Biochemist: The target is a bacterial DUF3168 domain-containing protein, with this sequence: MKEPNQAIYDELFKTSLALKFDTYPYLPPDVSYPFVYFGEQFGNPLEVKSNVLAGKSRLSIHLYDEHDDRRALTDMSQKLVNEAKKLRQADIYSVGYVSSSTRTLLDNSSAQTLWHIVIEIEFEYLGGC

The starting minibinder is: HHKHLSEKELKKLIKLARDAGTDLLYAMYLAQQLGSKAKKEVKKILKKAKKVINKVKKKAKGVKSAKLERVLRHADKHAKQVKKIIKAMPDN

This is the structural model for those sequences.
Amino acid sequence: MKEPNQAIYDELFKTSLALKFDTYPYLPPDVSYPFVYFGEQFGNPLEVKSNVLAGKSRLSIHLYDEHDDRRALTDMSQKLVNEAKKLRQADIYSVGYVSSSTRTLLDNSSAQTLWHIVIEIEFEYLGGC
Amino acid sequence: HHKHLSEKELKKLIKLARDAGTDLLYAMYLAQQLGSKAKKEVKKILKKAKKVINKVKKKAKGVKSAKLERVLRHADKHAKQVKKIIKAMPDN
């Protein structure tokens, strides 16, 4: 059985690939745009019963695209959030969407101007032993 | 006959190559999750993706596009990674 945060991470990673998004668990050094990077994850376990795993998990998902394609990137972010809202199971855990927030940033710090979207998604989970 | 591709035709080739590269990332995911149980499916994905990549390369012969070249290079890299994974898998 998977650790609960890993179970949620894996299901969303799989979902992003199923949407045909180039999805990475790291920032790739040489990229084709657009791409999705699964970033930081925070787990807050809650005490429920001695033999039940319960808690909350928050995952940061990063999307990048070239400067002339903002609408396509925001459409990608919406598709990911919509799929996250449908997630009900990850490994042995029952999963529920709690909330999300999205930031859209224009990054001029490199030789190429990029759109950068950060999605924060929070889930609750219950199950295991 | 090496012809200049229209913008629409070039965009279509870029999408085909990108999707093939993404399918190869999915094959790597399957191998990670299922190990040797995935070997047959991973081989199937690799074969299909390589056919698409080769088809795009043929249609794009003599075409200058930095975006298409980058997408094809990444797809080739992913195909090589999948091939290495298959070689490392036990036969089951």
């Amino acid at each position: 059985m998977k650790e609960p945060n890993q179970a949620i991470y894996d299901e969303l990673f799989k979902t992003s690939l199923a949407l045909k998004f180039d999805t990475y668990p790291y920032l790739p050094p040489d990229v084709s745009y657009p791409f999705v990077y699964f970033g930081e994850q925070f787990g807050n376990p809650l005490e429920v019963k001695s033999n039940v795993l319960a808690g909350k998990s928050r995952l940061s998902i990063h999307l990048y695209d070239e400067h002339d394609d903002r609408r396509a990137l925001t459409d990608m972010s919406q598709k990911l959030v919509n799929e996250a809202k449908k997630l009900r199971q990850a490994d042995i855990y029952s999963v529920g969407y709690v909330s999300s927030s999205t930031r859209t940033l224009l990054d001029n710090s490199s030789a190429q101007t990029l759109w950068h979207i950060v999605i924060e998604i929070e889930f609750e989970y219950l199950g295991g032993c | 006959h090496h012809k200049h591709l229209s913008e629409k035709e070039l965009k279509k080739l870029i999408k085909l190559a990108r999707d093939a590269g993404t399918d190869l990332l999915y094959a790597m995911y399957l191998a990670q999750q299922l190990g040797s149980k995935a070997k047959k499916e991973v081989k199937k994905i690799l074969k299909k993706a390589k056919k698409v990549i080769n088809k795009v390369k043929k249609k794009a012969k003599g075409v200058k596009s930095a975006k298409l070249e980058r997408v094809l290079r990444h797809a080739d890299k992913h195909a090589k990674q999948v091939k290495k994974i298959i070689k490392a898998m036990p036969d089951n």

Structural biologist: All the structures and effects we discuss are computed from models of the binding interface, not measured.

Biochemist: What does changing the binder's His74 to Arg do?

Structural biologist: His74, in helix 3, lies against the target's Asp30, Val31 and Ser32, hydrogen bonding to that loop. The mutant scores about level with the starting design, which remains the current lead. The binder repositions, and Arg74 forms a salt bridge to target Asp22 and a hydrogen bond to the Tyr33 backbone. Binder Arg18 loses its bonds to Ser32 and Tyr33, so gains and losses may cancel.

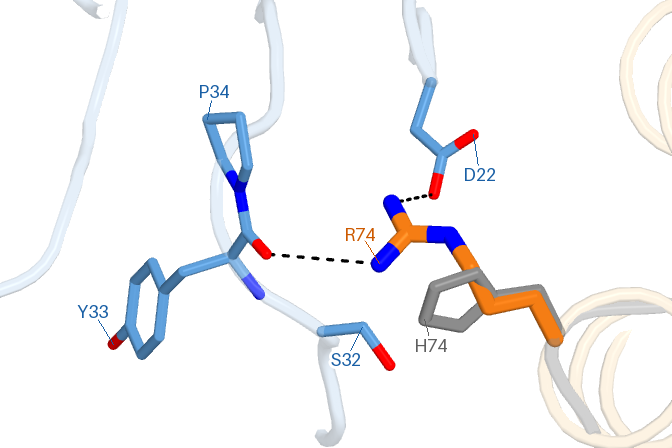
His74 to Arg near target Asp22, Ser32, Tyr33 and Pro34, with the old binder overlaid on the new pose, the old side chain gray, the new one orange and target residues blue. Each close-up shows one of several predicted models, with close polar atoms joined by dashes; the text counts only contacts that most of the models share.

Biochemist: And Tyr29 to Phe, in the binder's helix 1?

Structural biologist: Tyr29 rests against Phe13, Lys14 and Leu17 on a target helix. This mutant is predicted to bind far better and becomes the current lead. Phe29 keeps those neighbors and adds Asp10. Only a hydroxyl is removed, so this largely nonpolar patch probably suits a bare ring, with no polar group to bury.

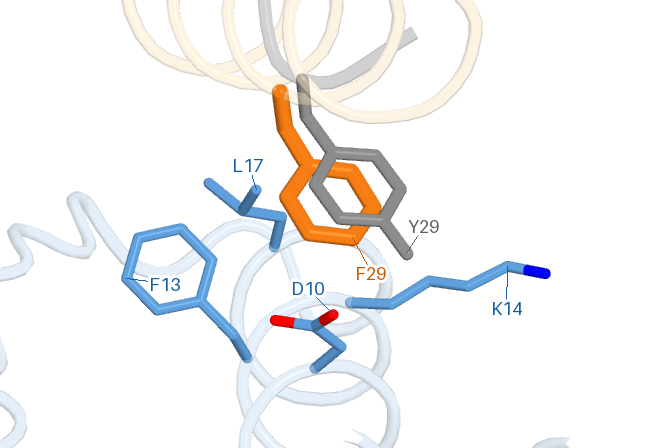
Tyr29 to Phe, with target Asp10, Phe13, Lys14 and Leu17.

Biochemist: What about Thr22 to Val, on the same helix?

Structural biologist: Thr22 touches the target's Lys20 and Phe21 and hydrogen bonds to its Asp22. The mutation is computed to be favorable, and it joins Phe29 in the current lead. Valine gives up the hydrogen bond but touches all three residues, plus Leu17. A methyl in place of the hydroxyl likely extends the hydrophobic contact at little change in size.

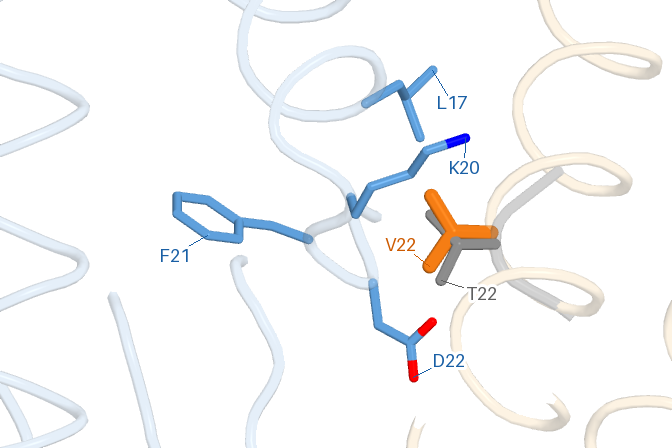
Thr22 to Val, with target Leu17, Lys20, Phe21 and Asp22.

Biochemist: How does the binder's Gln33 to Arg fare?

Structural biologist: Gln33, further along helix 1, hydrogen bonds to both Lys2 and Asp10 of the target. The mutant scores far below the current lead. Arginine makes a salt bridge with Asp10 but brings its positive charge close to Lys2. A neutral amide can probably serve these oppositely charged partners better.

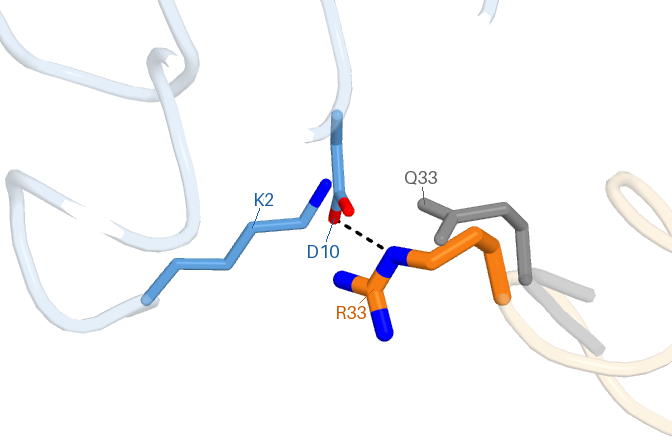
Gln33 to Arg, with target Lys2 and Asp10.

Biochemist: Take Tyr26 to Met.

Structural biologist: Tyr26, also in helix 1, contacts only the target's Leu17. Here the predicted effect is positive, so Met26 is carried forward in the current lead. Methionine reaches Lys14 and Ala18 as well as Leu17, presumably because its flexible chain follows the target helix more closely than a rigid ring does.

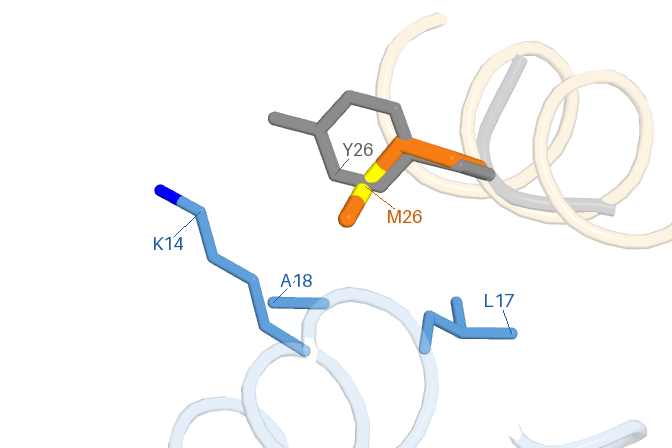
Tyr26 to Met, with target Lys14, Leu17 and Ala18.

Biochemist: What happens when the charge is reversed with Arg18 to Glu?

Structural biologist: In the current lead, Arg18 reaches from helix 1 to hydrogen bond with the backbone of target Pro34. The mutant is expected to be a much weaker binder. Glu18 finds no stable partner, the binder moves, and its Val22 and His78 lose touch with target Asp22 and Tyr24, respectively. Glutamate cannot donate a hydrogen bond to a backbone carbonyl, which may be why.

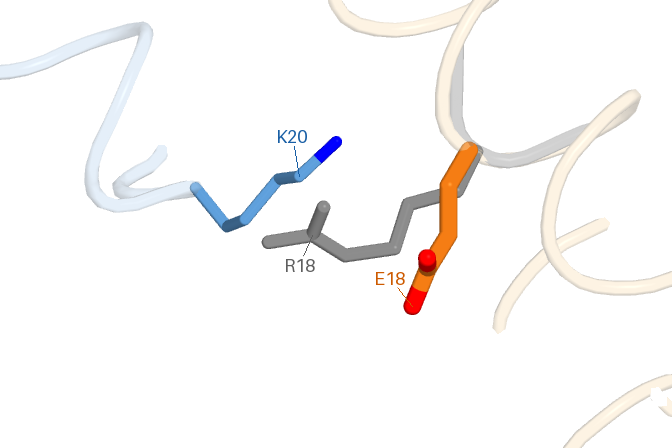
Arg18 to Glu near target Lys20, with the old binder overlaid on the new pose.

Biochemist: And Asp23 to Glu, which keeps the charge?

Structural biologist: Asp23, in helix 1, forms a salt bridge with the target's Lys20. The mutant is predicted to bind worse. Glu23 still makes the bridge, but binder Asp19 loses contact with Lys20, and Met26 with Ala18. The extra methylene may disturb the fit of the neighboring residues.

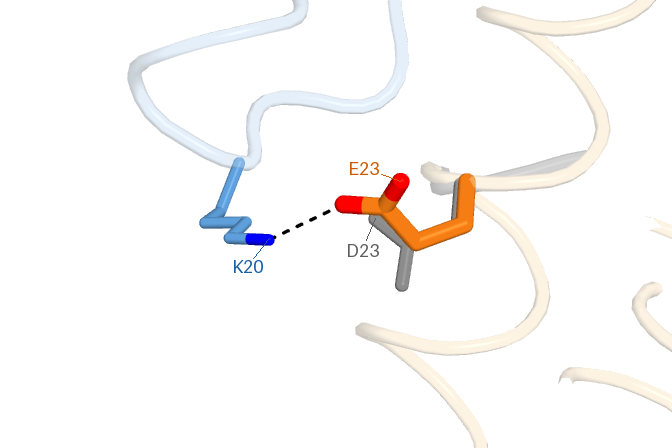
Asp23 to Glu, with target Lys20.

Biochemist: Over on helix 3, what does Arg70 to Ile do?

Structural biologist: Arg70 has a salt bridge to target Asp30, a hydrogen bond to the Val31 backbone and a contact with Ser32. The predicted effect is about neutral, and the current lead stands. Isoleucine retains only the Ser32 contact. The lost polar interactions seem to add little, perhaps because binder Arg73 also pairs with Asp30.

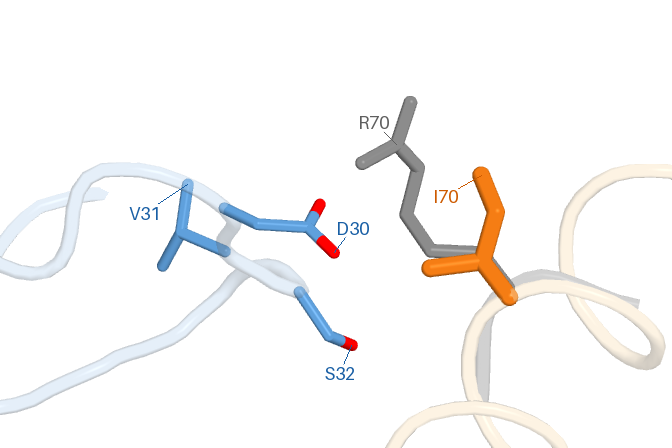
Arg70 to Ile, with target Asp30, Val31 and Ser32.

Biochemist: How about Phe29 to Leu?

Structural biologist: The binder's ring sits against the target's Asp10, Phe13, Lys14 and Leu17. This mutation is computed to be strongly unfavorable. Leucine keeps all but Asp10, while binder Gln33 loses its hydrogen bonds to Lys2 and Asp10. Being hydrophobic appears insufficient here; the broad ring may both cover the patch and keep its neighbor in position.

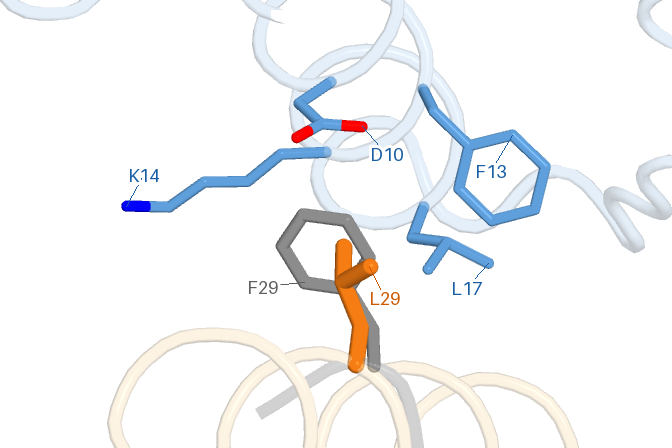
Phe29 to Leu, with target Asp10, Phe13, Lys14 and Leu17.

Biochemist: What if that neighbor changes, Gln33 to Phe?

Structural biologist: The glutamine links target Lys2 and Asp10 through hydrogen bonds. With phenylalanine, the design scores far below the current lead. The ring touches both residues but can hydrogen bond to neither, so it probably shields charged groups from water without compensating them.

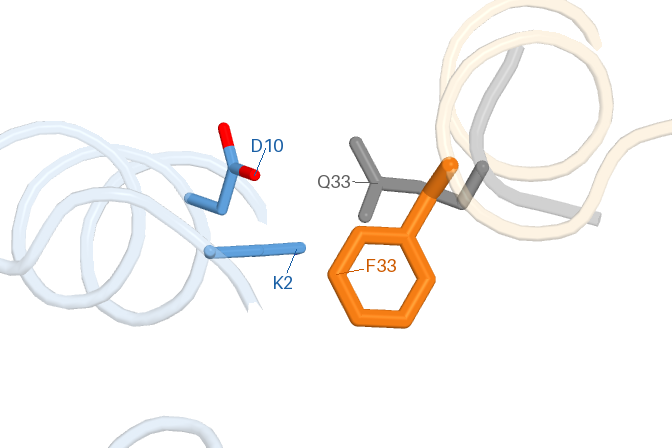
Gln33 to Phe, with target Lys2 and Asp10.

Biochemist: And the binder's Arg18 to Pro?

Structural biologist: That replaces the side chain bonded to the target's Pro34 backbone. The predicted effect is strongly negative. Proline makes no lasting contact with the target, and binder Arg70 comes away from Ser32. It may also strain helix 1, though losing the arginine's reach and hydrogen bond could be enough.

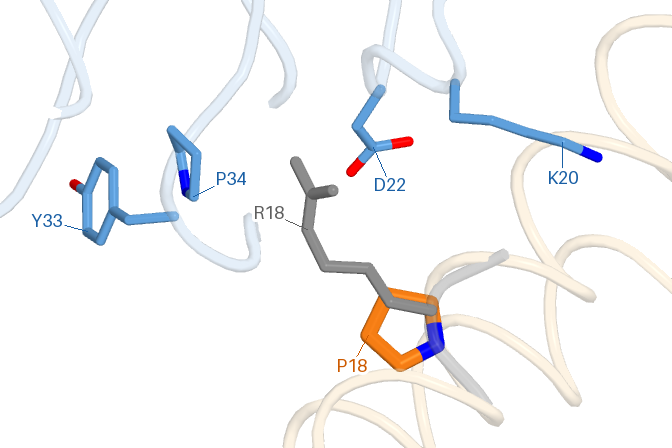
Arg18 to Pro, with target Lys20, Asp22, Tyr33 and Pro34.

Biochemist: What does Gln33 to Arg do now that the binder carries Met26?

Structural biologist: Gln33 still hydrogen bonds to target Lys2 and Asp10 in this background. The mutant is predicted to bind worse than the current lead, though the drop is smaller than before. Arginine again pairs with Asp10 while sitting near Lys2, so repulsion remains the likely cost.

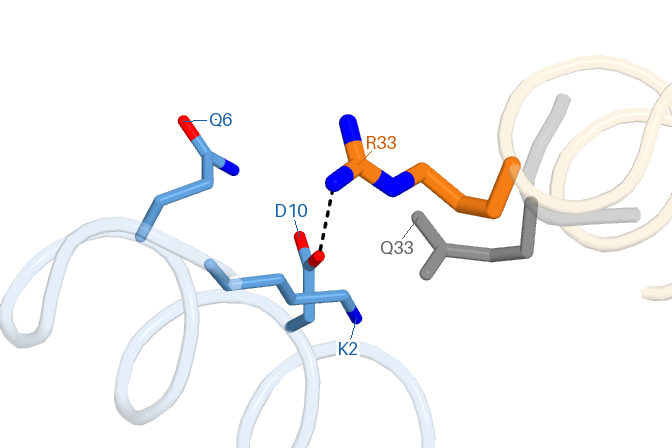
Gln33 to Arg, with target Lys2, Gln6 and Asp10.

Biochemist: What comes of Asp23 to Ile?

Structural biologist: Asp23 supplies the binder's salt bridge to target Lys20. This mutant scores far below the current lead. No reliable binding arrangement emerges, so its contacts cannot be interpreted. Leaving the lysine without its acidic partner is a plausible cause, but only a guess.

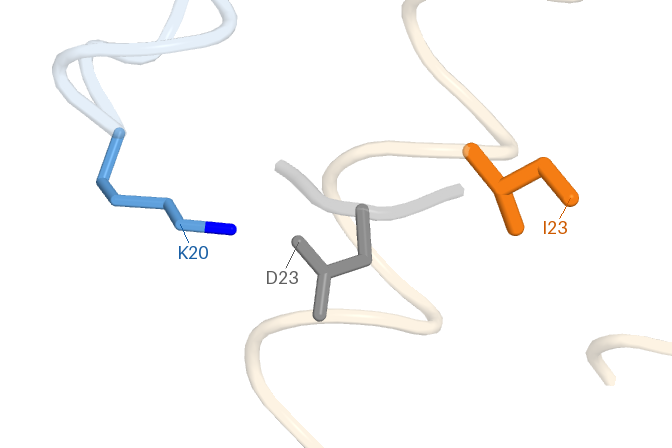
Asp23 to Ile, with target Lys20.

Biochemist: And Phe29 to Ile?

Structural biologist: Phe29 spans the target's Asp10, Phe13, Lys14 and Leu17. Expect a much weaker binder from this prediction. Isoleucine reaches just Phe13 and Lys14, and binder Gln33 abandons Lys2 and Asp10 for Lys14. As with leucine, a smaller branched side chain seems unable to stand in for the ring.

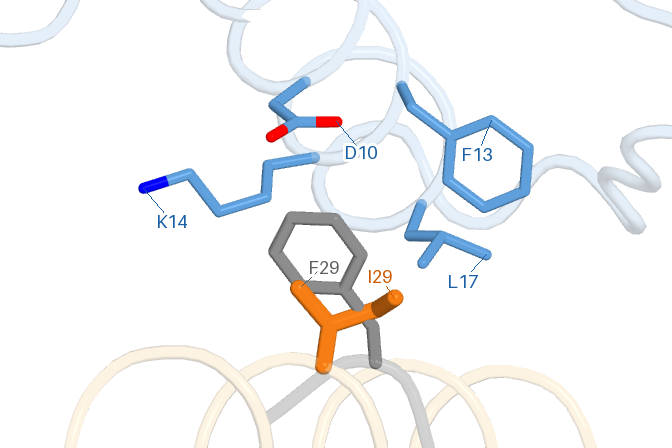
Phe29 to Ile, with target Asp10, Phe13, Lys14 and Leu17.

Biochemist: What about Met26 to Gly?

Structural biologist: The binder's methionine lies across target Lys14, Leu17 and Ala18. The mutation is computed to be highly unfavorable. Glycine only grazes Leu17, leaving that surface mostly uncovered. Both the missing hydrophobic contact and glycine's tendency to loosen a helix could contribute.

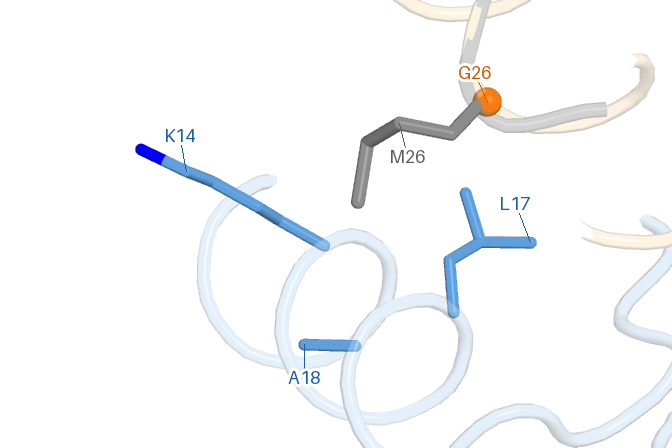
Met26 to Gly, with target Lys14, Leu17 and Ala18.

Biochemist: Does Arg73 to Lys change anything?

Structural biologist: Arg73, in helix 3, is paired with the target's Asp30. Predicted binding is essentially unchanged, and the current lead keeps its arginine. Lysine makes the same salt bridge, and binder His74 gains hydrogen bonds to the backbone of Asp30 and Ser32. Either positive side chain appears to serve.

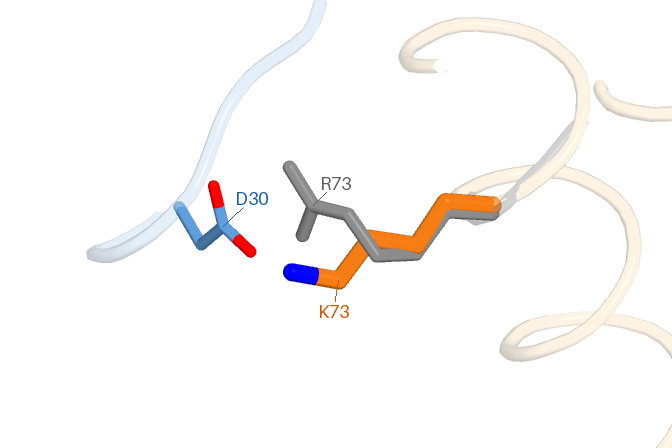
Arg73 to Lys, with target Asp30.

Biochemist: How does Arg18 to Val come out?

Structural biologist: Arg18 ties helix 1 to the backbone of target Pro34. The mutant is predicted to bind much worse. Valine has no consistent target contact, and binder His78 loses its contact with Tyr24. Glutamate, proline and valine differ greatly, yet none engages the target, which suggests a need for a long hydrogen bond donor.

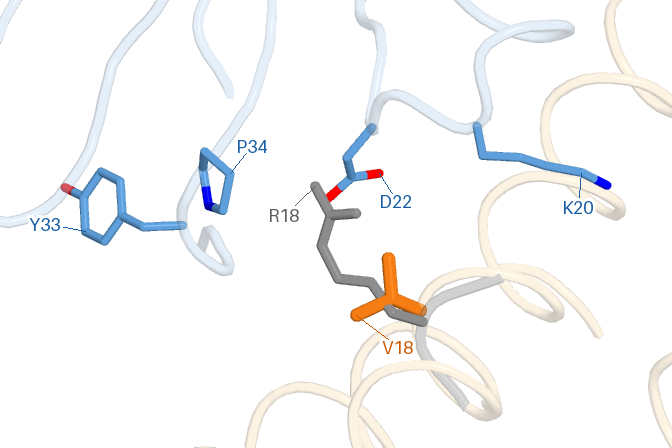
Arg18 to Val, with target Lys20, Asp22, Tyr33 and Pro34.

Biochemist: And reversing the charge with Arg70 to Glu?

Structural biologist: The binder's Arg70 engages Asp30, Val31 and Ser32 in the target loop. The mutant scores about the same as the current lead and is not adopted. Glu70 touches Ser32 and hydrogen bonds to it, while binder Lys67 picks up a bond to the Tyr33 backbone. With positive, negative and nonpolar residues all comparable, charge seems to matter little here.

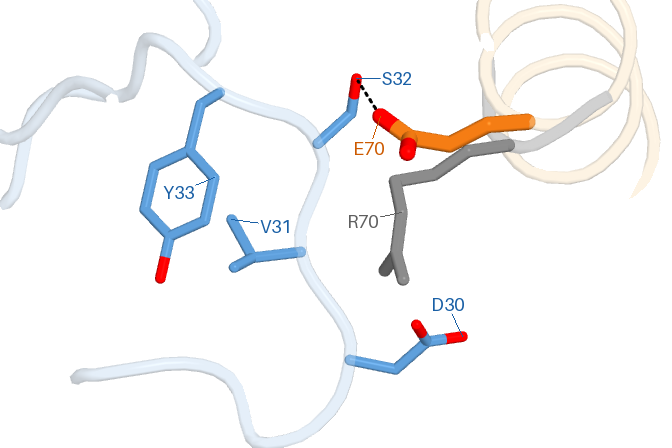
Arg70 to Glu, with target Asp30, Val31, Ser32 and Tyr33.

Biochemist: What does Met26 to Leu do?

Structural biologist: Met26 contacts Lys14, Leu17 and Ala18 on the target helix. The predicted effect is negative. Leucine touches only Leu17, as the original tyrosine did. It is about as large as methionine, so the difference probably lies in the reach and flexibility of an unbranched chain.

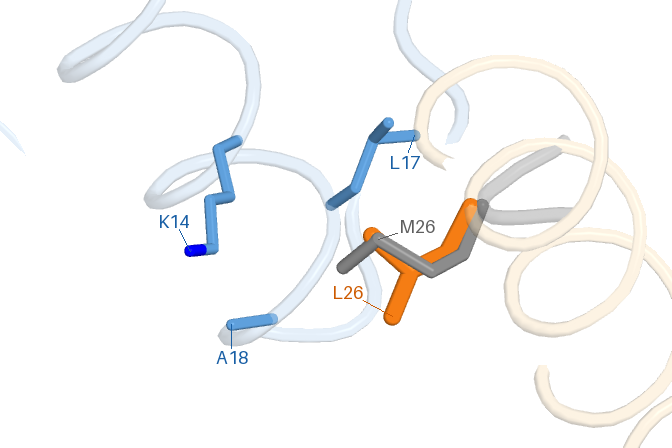
Met26 to Leu, with target Lys14, Leu17 and Ala18.

Biochemist: Which design comes out best overall?

Structural biologist: The one combining Tyr29 to Phe, Thr22 to Val and Tyr26 to Met. It is predicted to bind far better than the starting design, with a confidently modelled interface. Its sequence is: HHKHLSEKELKKLIKLARDAGVDLLMAMFLAQQLGSKAKKEVKKILKKAKKVINKVKKKAKGVKSAKLERVLRHADKHAKQVKKIIKAMPDN

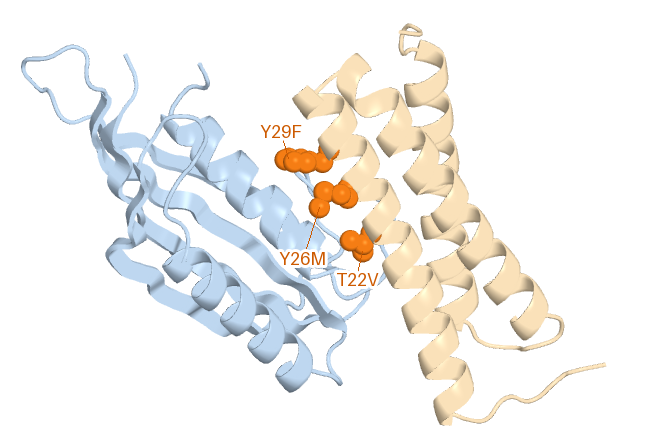
The final complex, with the target pale blue, the binder pale orange and the side chains that differ from the start as orange spheres.

Biochemist: So what does this target want from a binder?

Structural biologist: The predictions favor a nonpolar stripe on the binder's helix 1, laid over the target surface around Leu17. That means a small hydrophobic valine at 22, a long, flexible methionine at 26 and a phenylalanine ring at 29. They disfavor the original hydroxyl-bearing residues at all three, leucine or glycine at 26, and leucine or isoleucine at 29.

Around that stripe, they favor specific polar partners: Arg18 to reach the target's Pro34 backbone, the short acidic Asp23 for its Lys20, and the neutral Gln33 between its Lys2 and Asp10. Avoid short or acidic replacements at 18, a longer acid or a nonpolar residue at 23, and a positive charge or a bare ring at 33. Helix 3, facing the target loop from Asp30 to Ser32, looks more forgiving: the substitutions tried at 70, 73 and 74 leave predicted binding about where it was.